The target is a DUF721 domain-containing protein from Gammaproteobacteria.

Target sequence: MSIIRLDKLLKSPSSSRLEEIIQRARRHQDLTELIKSSLDKDLAEAVVSVSVQKDELVVVASSSAWAARLRFEADSLLRAARAQIADVARCQVRVARQGPGD

Starting nanobody, numbered sequentially rather than by an antibody scheme: QVQLVESGGGLVQAGDSLRVSCAGSGFTFSNADLGWFRQAPGKEREFVASITLGGITEYADSVRGRFTISRDNAESMMYLQMNSLKPEDTAVYYCAAAVHTRRPDGSESVRAYWGQGTQVTVSS

A model of the two together, with the target as the first chain:
Amino acid sequence: MSIIRLDKLLKSPSSSRLEEIIQRARRHQDLTELIKSSLDKDLAEAVVSVSVQKDELVVVASSSAWAARLRFEADSLLRAARAQIADVARCQVRVARQGPGD
Amino acid sequence: QVQLVESGGGLVQAGDSLRVSCAGSGFTFSNADLGWFRQAPGKEREFVASITLGGITEYADSVRGRFTISRDNAESMMYLQMNSLKPEDTAVYYCAAAVHTRRPDGSESVRAYWGQGTQVTVSS
Repeated sequence: MSIIRLDKLLKSPSSSRLEEIIQRARRHQDLTELIKSSLDKDLAEAVVSVSVQKDELVVVASSSAWAARLRFEADSLLRAARAQIADVARCQVRVARQGPGD
Repeated sequence: QVQLVESGGGLVQAGDSLRVSCAGSGFTFSNADLGWFRQAPGKEREFVASITLGGITEYADSVRGRFTISRDNAESMMYLQMNSLKPEDTAVYYCAAAVHTRRPDGSESVRAYWGQGTQVTVSS
């Protein structure tokens, strides 16, 4: 009977690199859910993505009108993000890019 | 220090009009998106209207066609003209500013500031 243990697979050199990638993806997913849960339903639906770059929280909105709405929540967004990443000090809200043509 | 001060609230009858004002200081007014929010007793704060630094306006469905937001960057003032007022418009109205700050590396960040509110009461 030959069964490969999961913990052995995860501890190989290529496995530990994969584990690091998975942990980064989970941290970003957790942050996105935390940010969205701090917002009213309509605002939460307008959030396309969330990330942290250095000390800056970057929130991508689905449109310029929603981005403007989200900017009024900048302090609430920072407080929510700081619950997971204490060093976050600044907030930016960007608009998702449209397709390349008109 | 950034300050936002609302004024113009009061008690009015259903069907009346009222204008509330917001004075801003301590920031470049033209670098801000501006908005009005309101909160009735026992309810969550809700969006009423906004006007971007580029002049694009948005309204909550409940006030569209009755309320008009405007801004005067030269006087650092924002206004909300409220027509055809209803008892359900009764709330504390808050001025908000999302102030943009441009950094030397070309990035932008935003901070949100809030006034203390002005009471609008509409009796039937």

All structures and outcomes here are computed predictions, and none is a laboratory measurement.

What does Arg103Ser/Ser107Asp do in the binder's CDR3?

Result: The variant is a better predicted binder and becomes the working design. Arg103 sat near the target's Arg90, positive beside positive, and serine touches that residue without the repulsion. Ser107 only grazed target Gln92, while Asp107 lies near the similarly negative target Glu56. Relief at 103 may outweigh this new mismatch, though the mutations are not tested separately.

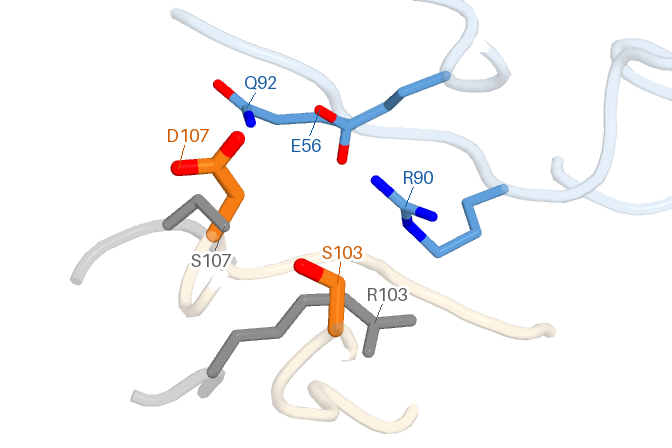
Arg103Ser/Ser107Asp near target Glu56, Arg90 and Gln92, with the old binder laid onto the new pose, old side chains gray, new ones orange and target residues blue. Throughout, dashed lines are the polar contacts of just the one model drawn; the discussion ignores those that don't recur across predictions.

How does Ser50Trp fare in CDR2?

Result: It brings a large predicted loss. Ser50 rests against Phe72 on a target helix, and with tryptophan no reliable binding pose emerges. Two aromatic rings can pair well, but there is probably no room here for a second one.

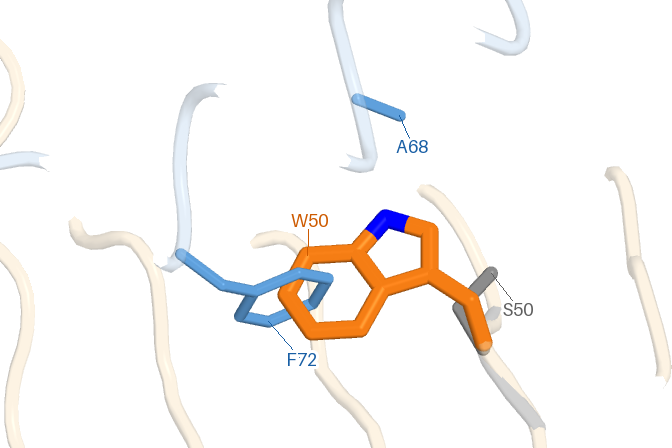
Ser50Trp laid onto the earlier pose, beside target Ala68 and Phe72.

What about Leu34Lys/Gly35Tyr in CDR1?

Result: This is a far poorer predicted binder. Both original residues lightly brush target Phe72, and the variant cannot be placed with confidence. Tyrosine may crowd that ring, or lysine may disturb the nanobody's core, where this leucine usually points.

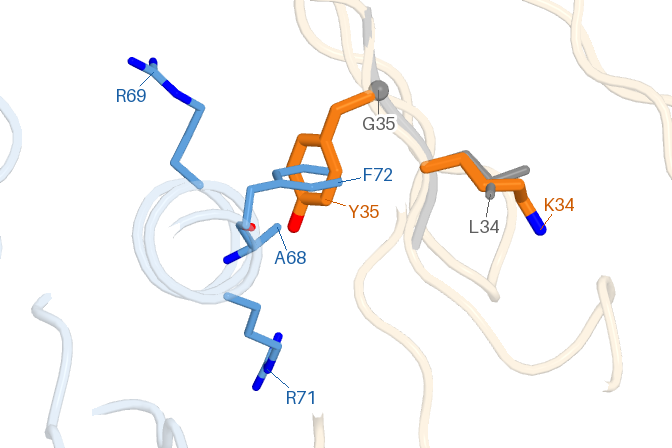
Leu34Lys/Gly35Tyr laid onto the earlier pose, with target Ala68, Arg69, Arg71 and Phe72.

How does CDR3 respond to Asp107Ala?

Result: Predicted binding is about the same, and Asp107 stays. Alanine removes the negative charge near target Glu56 and only skims Glu56 and Arg90. Elsewhere, the binder's framework Arg45 loses its salt bridge to target Glu73. These effects may cancel, or the charge at 107 may matter little.

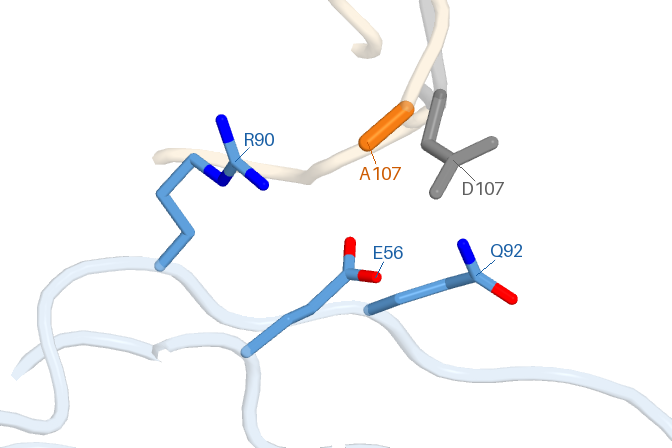
Asp107Ala near target Glu56, Arg90 and Gln92.

What happens with Asp107His/Ala112Met, both in CDR3?

Result: The pair underperforms badly in silico, with no dependable pose. Asp107 was near target Glu56, and Ala112 lay against target Phe72. Since 107 has accommodated serine, aspartate and alanine, crowding by the long methionine is the likelier cause, though histidine is not cleared.

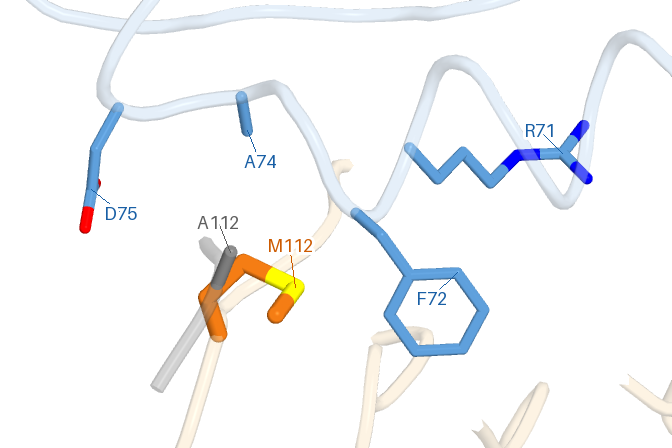
Ala112Met with target Arg71, Phe72, Ala74 and Asp75.

What is the effect of Asp33Gln in CDR1?

Result: The variant is a poorer predicted binder. Asp33 formed a salt bridge with target Arg71. Glutamine instead hydrogen-bonds to the backbone of target Ala68 and touches Ala68 and Phe72, while the binder's Val110 loses its packing against target Cys91. The new neutral contacts apparently do not make up for the charge pair.

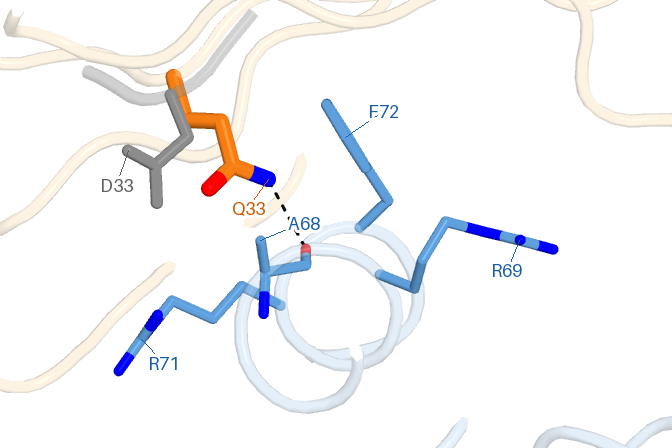
Asp33Gln among target Ala68, Arg69, Arg71 and Phe72.

How does Glu58Gln/His100Phe, spanning CDR2 and CDR3, compare?

Result: It is a predicted gain, and both mutations enter the working design. Each position keeps its partner, 58 against target Ala65 and 100 against target Arg71. The binder's Ser109 gains a hydrogen bond to target Glu56, although binder Asp105 also approaches that acid. Binder Arg45, Ser103 and Glu108 lose their links to target Glu73, Arg90 and Gln92, respectively. This mixed exchange does not clearly explain the gain.

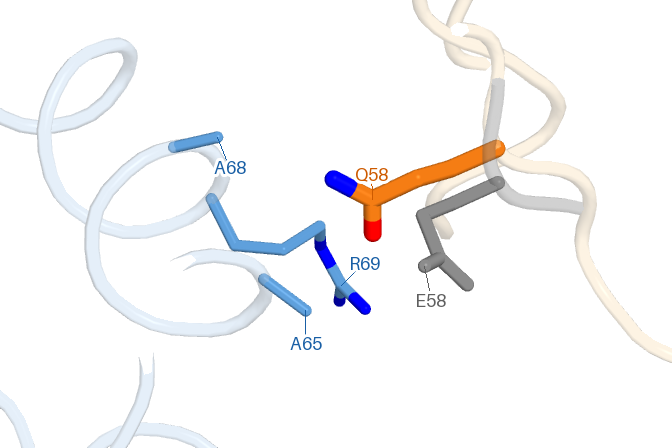
Glu58Gln beside target Ala65, Ala68 and Arg69.

What does Asp33Trp do in CDR1?

Result: The predicted loss is large. In the working design, Asp33 now only grazes target Arg71 and Phe72. With tryptophan, the nanobody adopts a different pose, and residue 33 meets target Arg24 and Ala25. The bulky ring probably fits poorly at the original site.

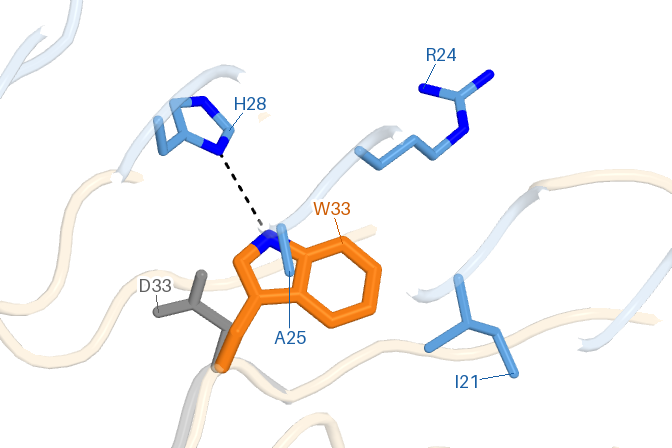
Asp33Trp with target Ile21, Arg24, Ala25 and His28, the old binder laid onto the new pose.

How do the CDR1 and CDR3 mutations Asp33Glu/Ala98Asp fare?

Result: They make a much poorer predicted binder, whose placement is uncertain. Glutamate keeps the charge at 33 but lengthens the side chain. Ala98 sat against target Arg71 and Phe72, and although aspartate could in principle pair with the arginine, burying a charge beside the ring is probably costly. Either mutation could be responsible.

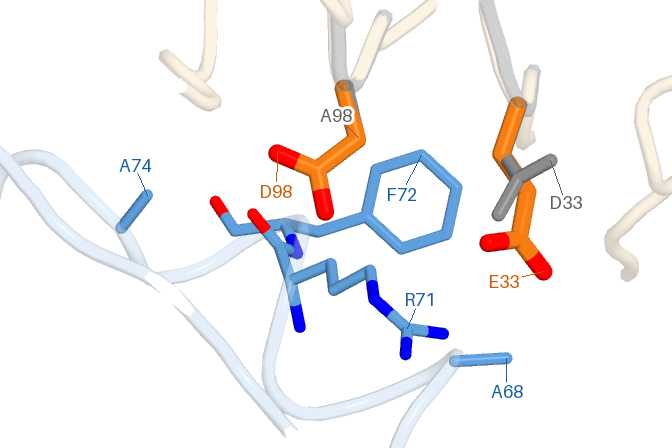
Asp33Glu/Ala98Asp laid onto the earlier pose, with target Ala68, Arg71, Phe72 and Ala74.

What comes of Val110Tyr in CDR3?

Result: Predicted binding is essentially unchanged, so valine remains. Both residues touch target Arg71 and make a backbone-to-backbone hydrogen bond with Cys91, on a target strand. Tyrosine adds a hydrogen bond to Arg71 and contact with target Gln92. Binder residues 107 to 109 engage target Arg90, but Phe100 leaves Arg71 and Ser109 gives up its bond to target Glu56. The tolerance may reflect a backbone pairing that either side chain can support.

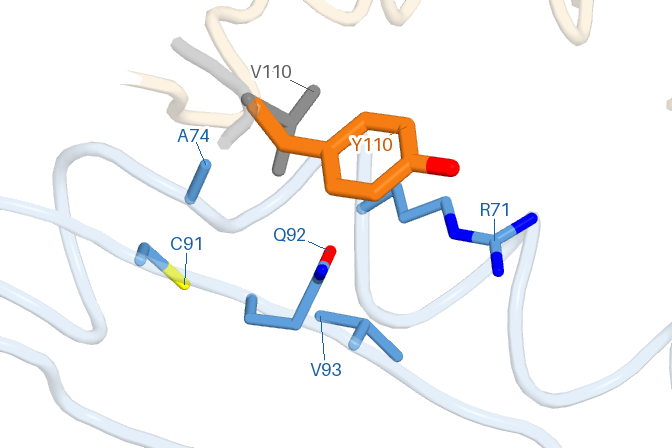
Val110Tyr with target Arg71, Ala74, Cys91, Gln92 and Val93.

What about Phe100His, which restores the starting CDR3 residue?

Result: It outperforms the working design in silico and replaces it. Histidine lies against target Arg71, as phenylalanine did. Binder Glu108 recovers its backbone hydrogen bond to target Gln92, and binder Asp105 no longer sits near target Glu56, though Ser109 loses its bond there. The smaller, polar ring may let the loop settle better.

This variant also isolates Glu58Gln, now the only difference from the Arg103Ser/Ser107Asp design, as a predicted gain. In this model, Gln58 touches target Trp66 and Arg69 and hydrogen-bonds to Arg69, while the binder's Asp33 again forms its salt bridge with target Arg71.

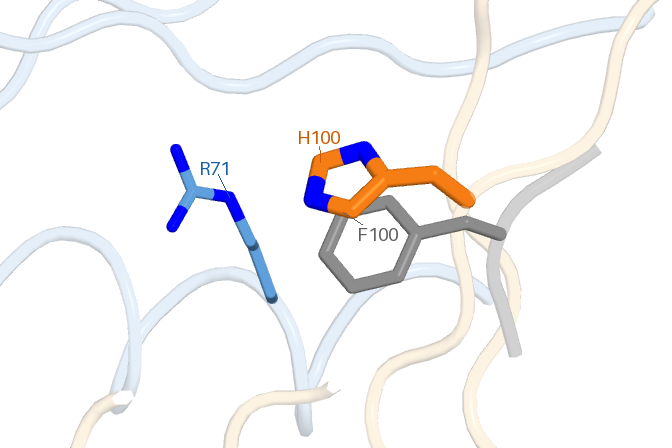
Phe100His beside target Arg71.

How does Asp33Ile/Ser103Thr, in CDR1 and CDR3, perform?

Result: A steep predicted loss follows, with no trustworthy pose. Asp33 touched target Ala68 and paired with Arg71, a charge interaction isoleucine cannot make. Ser103 had only a glancing contact with target Arg90, and threonine is a modest change, so suspicion falls mainly on 33.

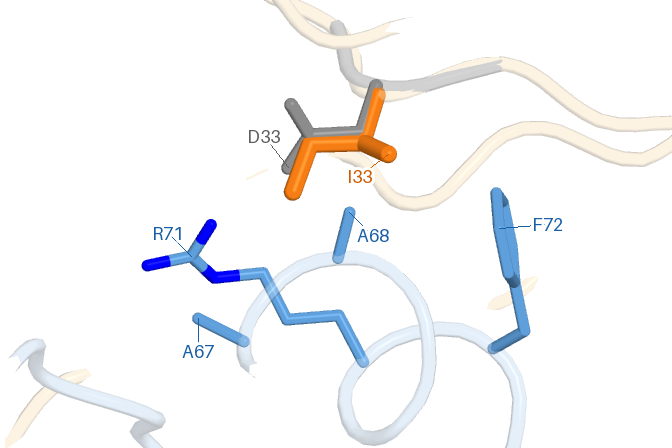
Asp33Ile laid onto the earlier pose, with target Ala67, Ala68, Arg71 and Phe72.

What does Ala96Leu do at the base of CDR3?

Result: In silico, it underperforms by a wide margin. Ala96 sits against target Phe72, and the leucine variant finds no convincing pose. Leucine is hydrophobic too, so size is the likely problem: alanine leaves the space that the target's ring needs.

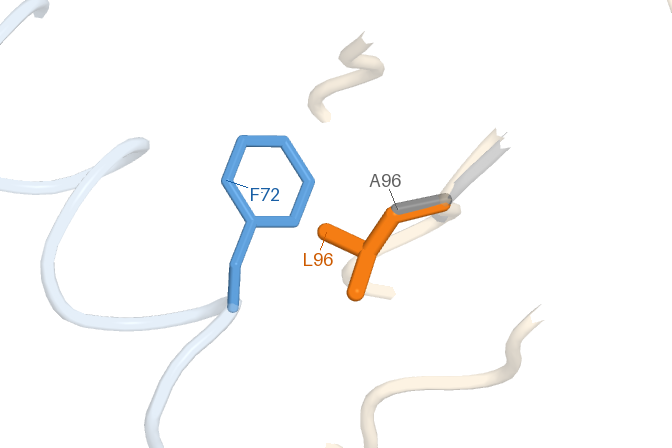
Ala96Leu laid onto the earlier pose, beside target Phe72.

What happens with Thr52Arg/Ala112Gly, in CDR2 and CDR3?

Result: The variant is a far poorer predicted binder. Thr52 skirted target Ser64, Ala65 and Ala68, whereas arginine hydrogen-bonds to the Ser64 backbone and leans on Ala68. Glycine loses the methyl group with which Ala112 met target Phe72, leaving only faint contacts.

Binder Ser109 gains hydrogen bonds to target Glu56 and Arg90, but Asp33 loses target Ala68 and Arg71, Gln58 loses target Trp66, and framework Glu44 nears the target's negative Asp40. A weaker hold on the helix may outweigh the new bonds, though neither mutation can be singled out.

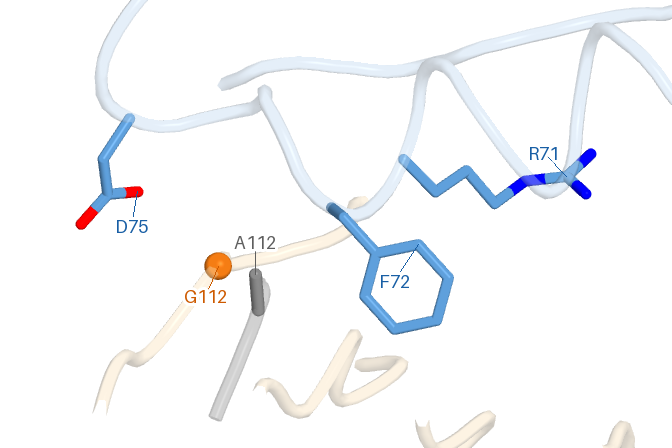
Ala112Gly with target Arg71, Phe72 and Asp75.

How does Gly35Leu/Ala98Ile, in CDR1 and CDR3, compare?

Result: It brings a large predicted loss, and the pose is unresolved. Gly35 lay at the edge of target Phe72, and Ala98 touched both Phe72 and Arg71. Two branched side chains probably overfill this space, in keeping with the earlier variants that enlarged either position.

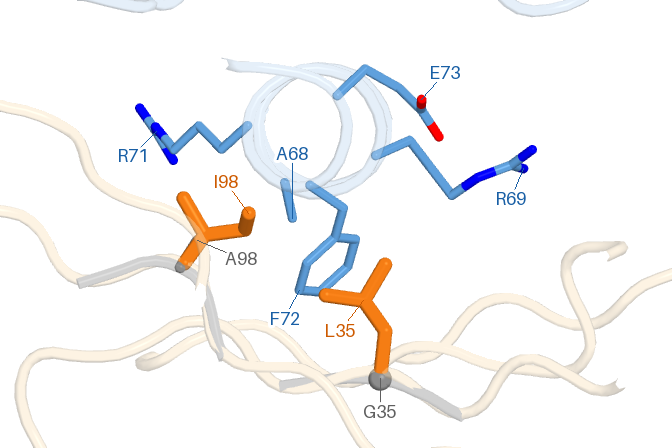
Gly35Leu/Ala98Ile laid onto the earlier pose, with target Ala68, Arg69, Arg71, Phe72 and Glu73.

What is the effect of Ile56Gln/Gln58Tyr in CDR2?

Result: The pair underperforms in silico. Ile56 brushed target Ser64 and Ala65, while glutamine there makes no lasting contact. Tyr58 rests on target Ala65 and Ala68, giving up the Trp66 contact and Arg69 hydrogen bond that Gln58 made. Binder Arg111 gains a salt bridge to target Asp75, but Asp33 loses target Ala68 and Arg71, and binder Glu44 approaches target Asp40. The lost polar links to the two arginines plausibly account for the decline.

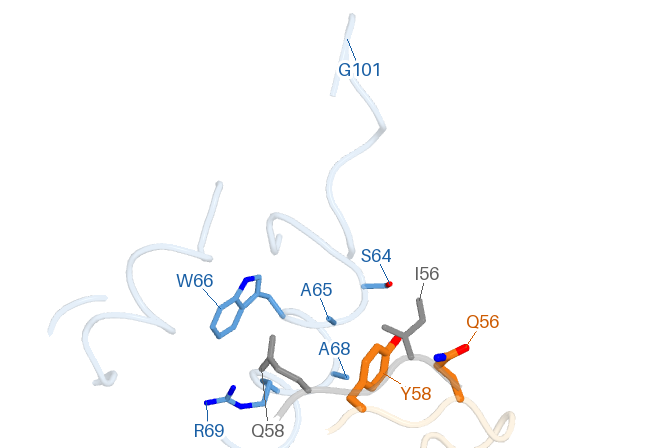
Ile56Gln/Gln58Tyr with target Ser64, Ala65, Trp66, Ala68, Arg69 and Gly101.

How does Asp33Phe/Ser103Asn fare in CDR1 and CDR3?

Result: This is a much poorer predicted binder, without a reliable pose. Phenylalanine puts an uncharged ring where Asp33 touched target Ala68 and paired with Arg71. Asparagine replaces a serine that scarcely reached target Arg90. Position 33 is the likelier cause, since every variant that changes it is a predicted loss.

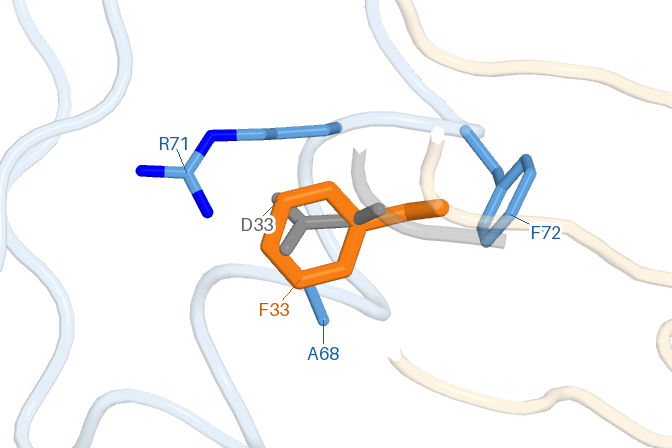
Asp33Phe laid onto the earlier pose, with target Ala68, Arg71 and Phe72.

The best design overall carries Glu58Gln/Arg103Ser/Ser107Asp. It is a far better predicted binder than the starting nanobody, and its interface is modelled with confidence.

Final sequence: QVQLVESGGGLVQAGDSLRVSCAGSGFTFSNADLGWFRQAPGKEREFVASITLGGITQYADSVRGRFTISRDNAESMMYLQMNSLKPEDTAVYYCAAAVHTRSPDGDESVRAYWGQGTQVTVSS

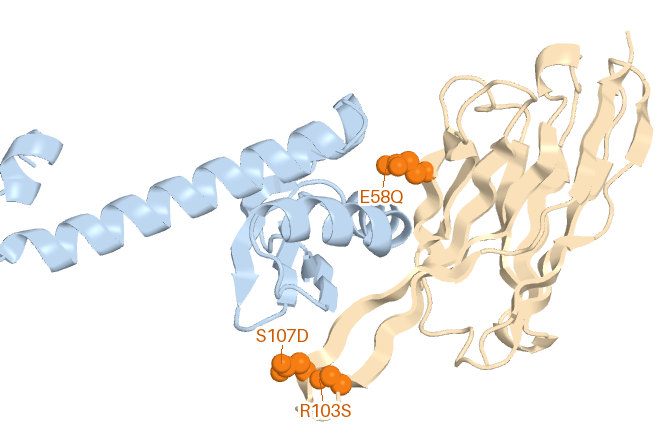
The whole final complex, with the target pale blue, the binder pale orange and side chains that differ from the start as orange spheres.

The predictions favor a binder that makes room for the target's Phe72. Binder Phe37 and Trp114 supply aromatic contacts, while Ala96, Ala98 and Ala112 provide small nonpolar surfaces, with Gly35 and Ser50 close by. Every variant that enlarges one of these small residues is a large predicted loss, although only 50 and 96 are tested alone. Trimming Ala112 to glycine also fares poorly as part of a pair.

Along the same helix, the predictions favor a short acid, Asp33, against target Arg71, and histidine over phenylalanine at binder position 100. Target Arg69 is met by binder Phe47 and by a neutral hydrogen-bonding side chain, Gln58.

At the target's strand, CDR3 forms hydrogen bonds involving the backbone, from Val110 to Cys91 and from Glu108 to Gln92. Side chains here seem more forgiving: tyrosine is tolerated at 110, and alanine at 107, even though Asp107 pairs with target Arg90 in the final model. The changes to avoid, on these predictions, are added bulk around Phe72, replacement of Asp33 and, more tentatively, a positive charge at 103 facing Arg90.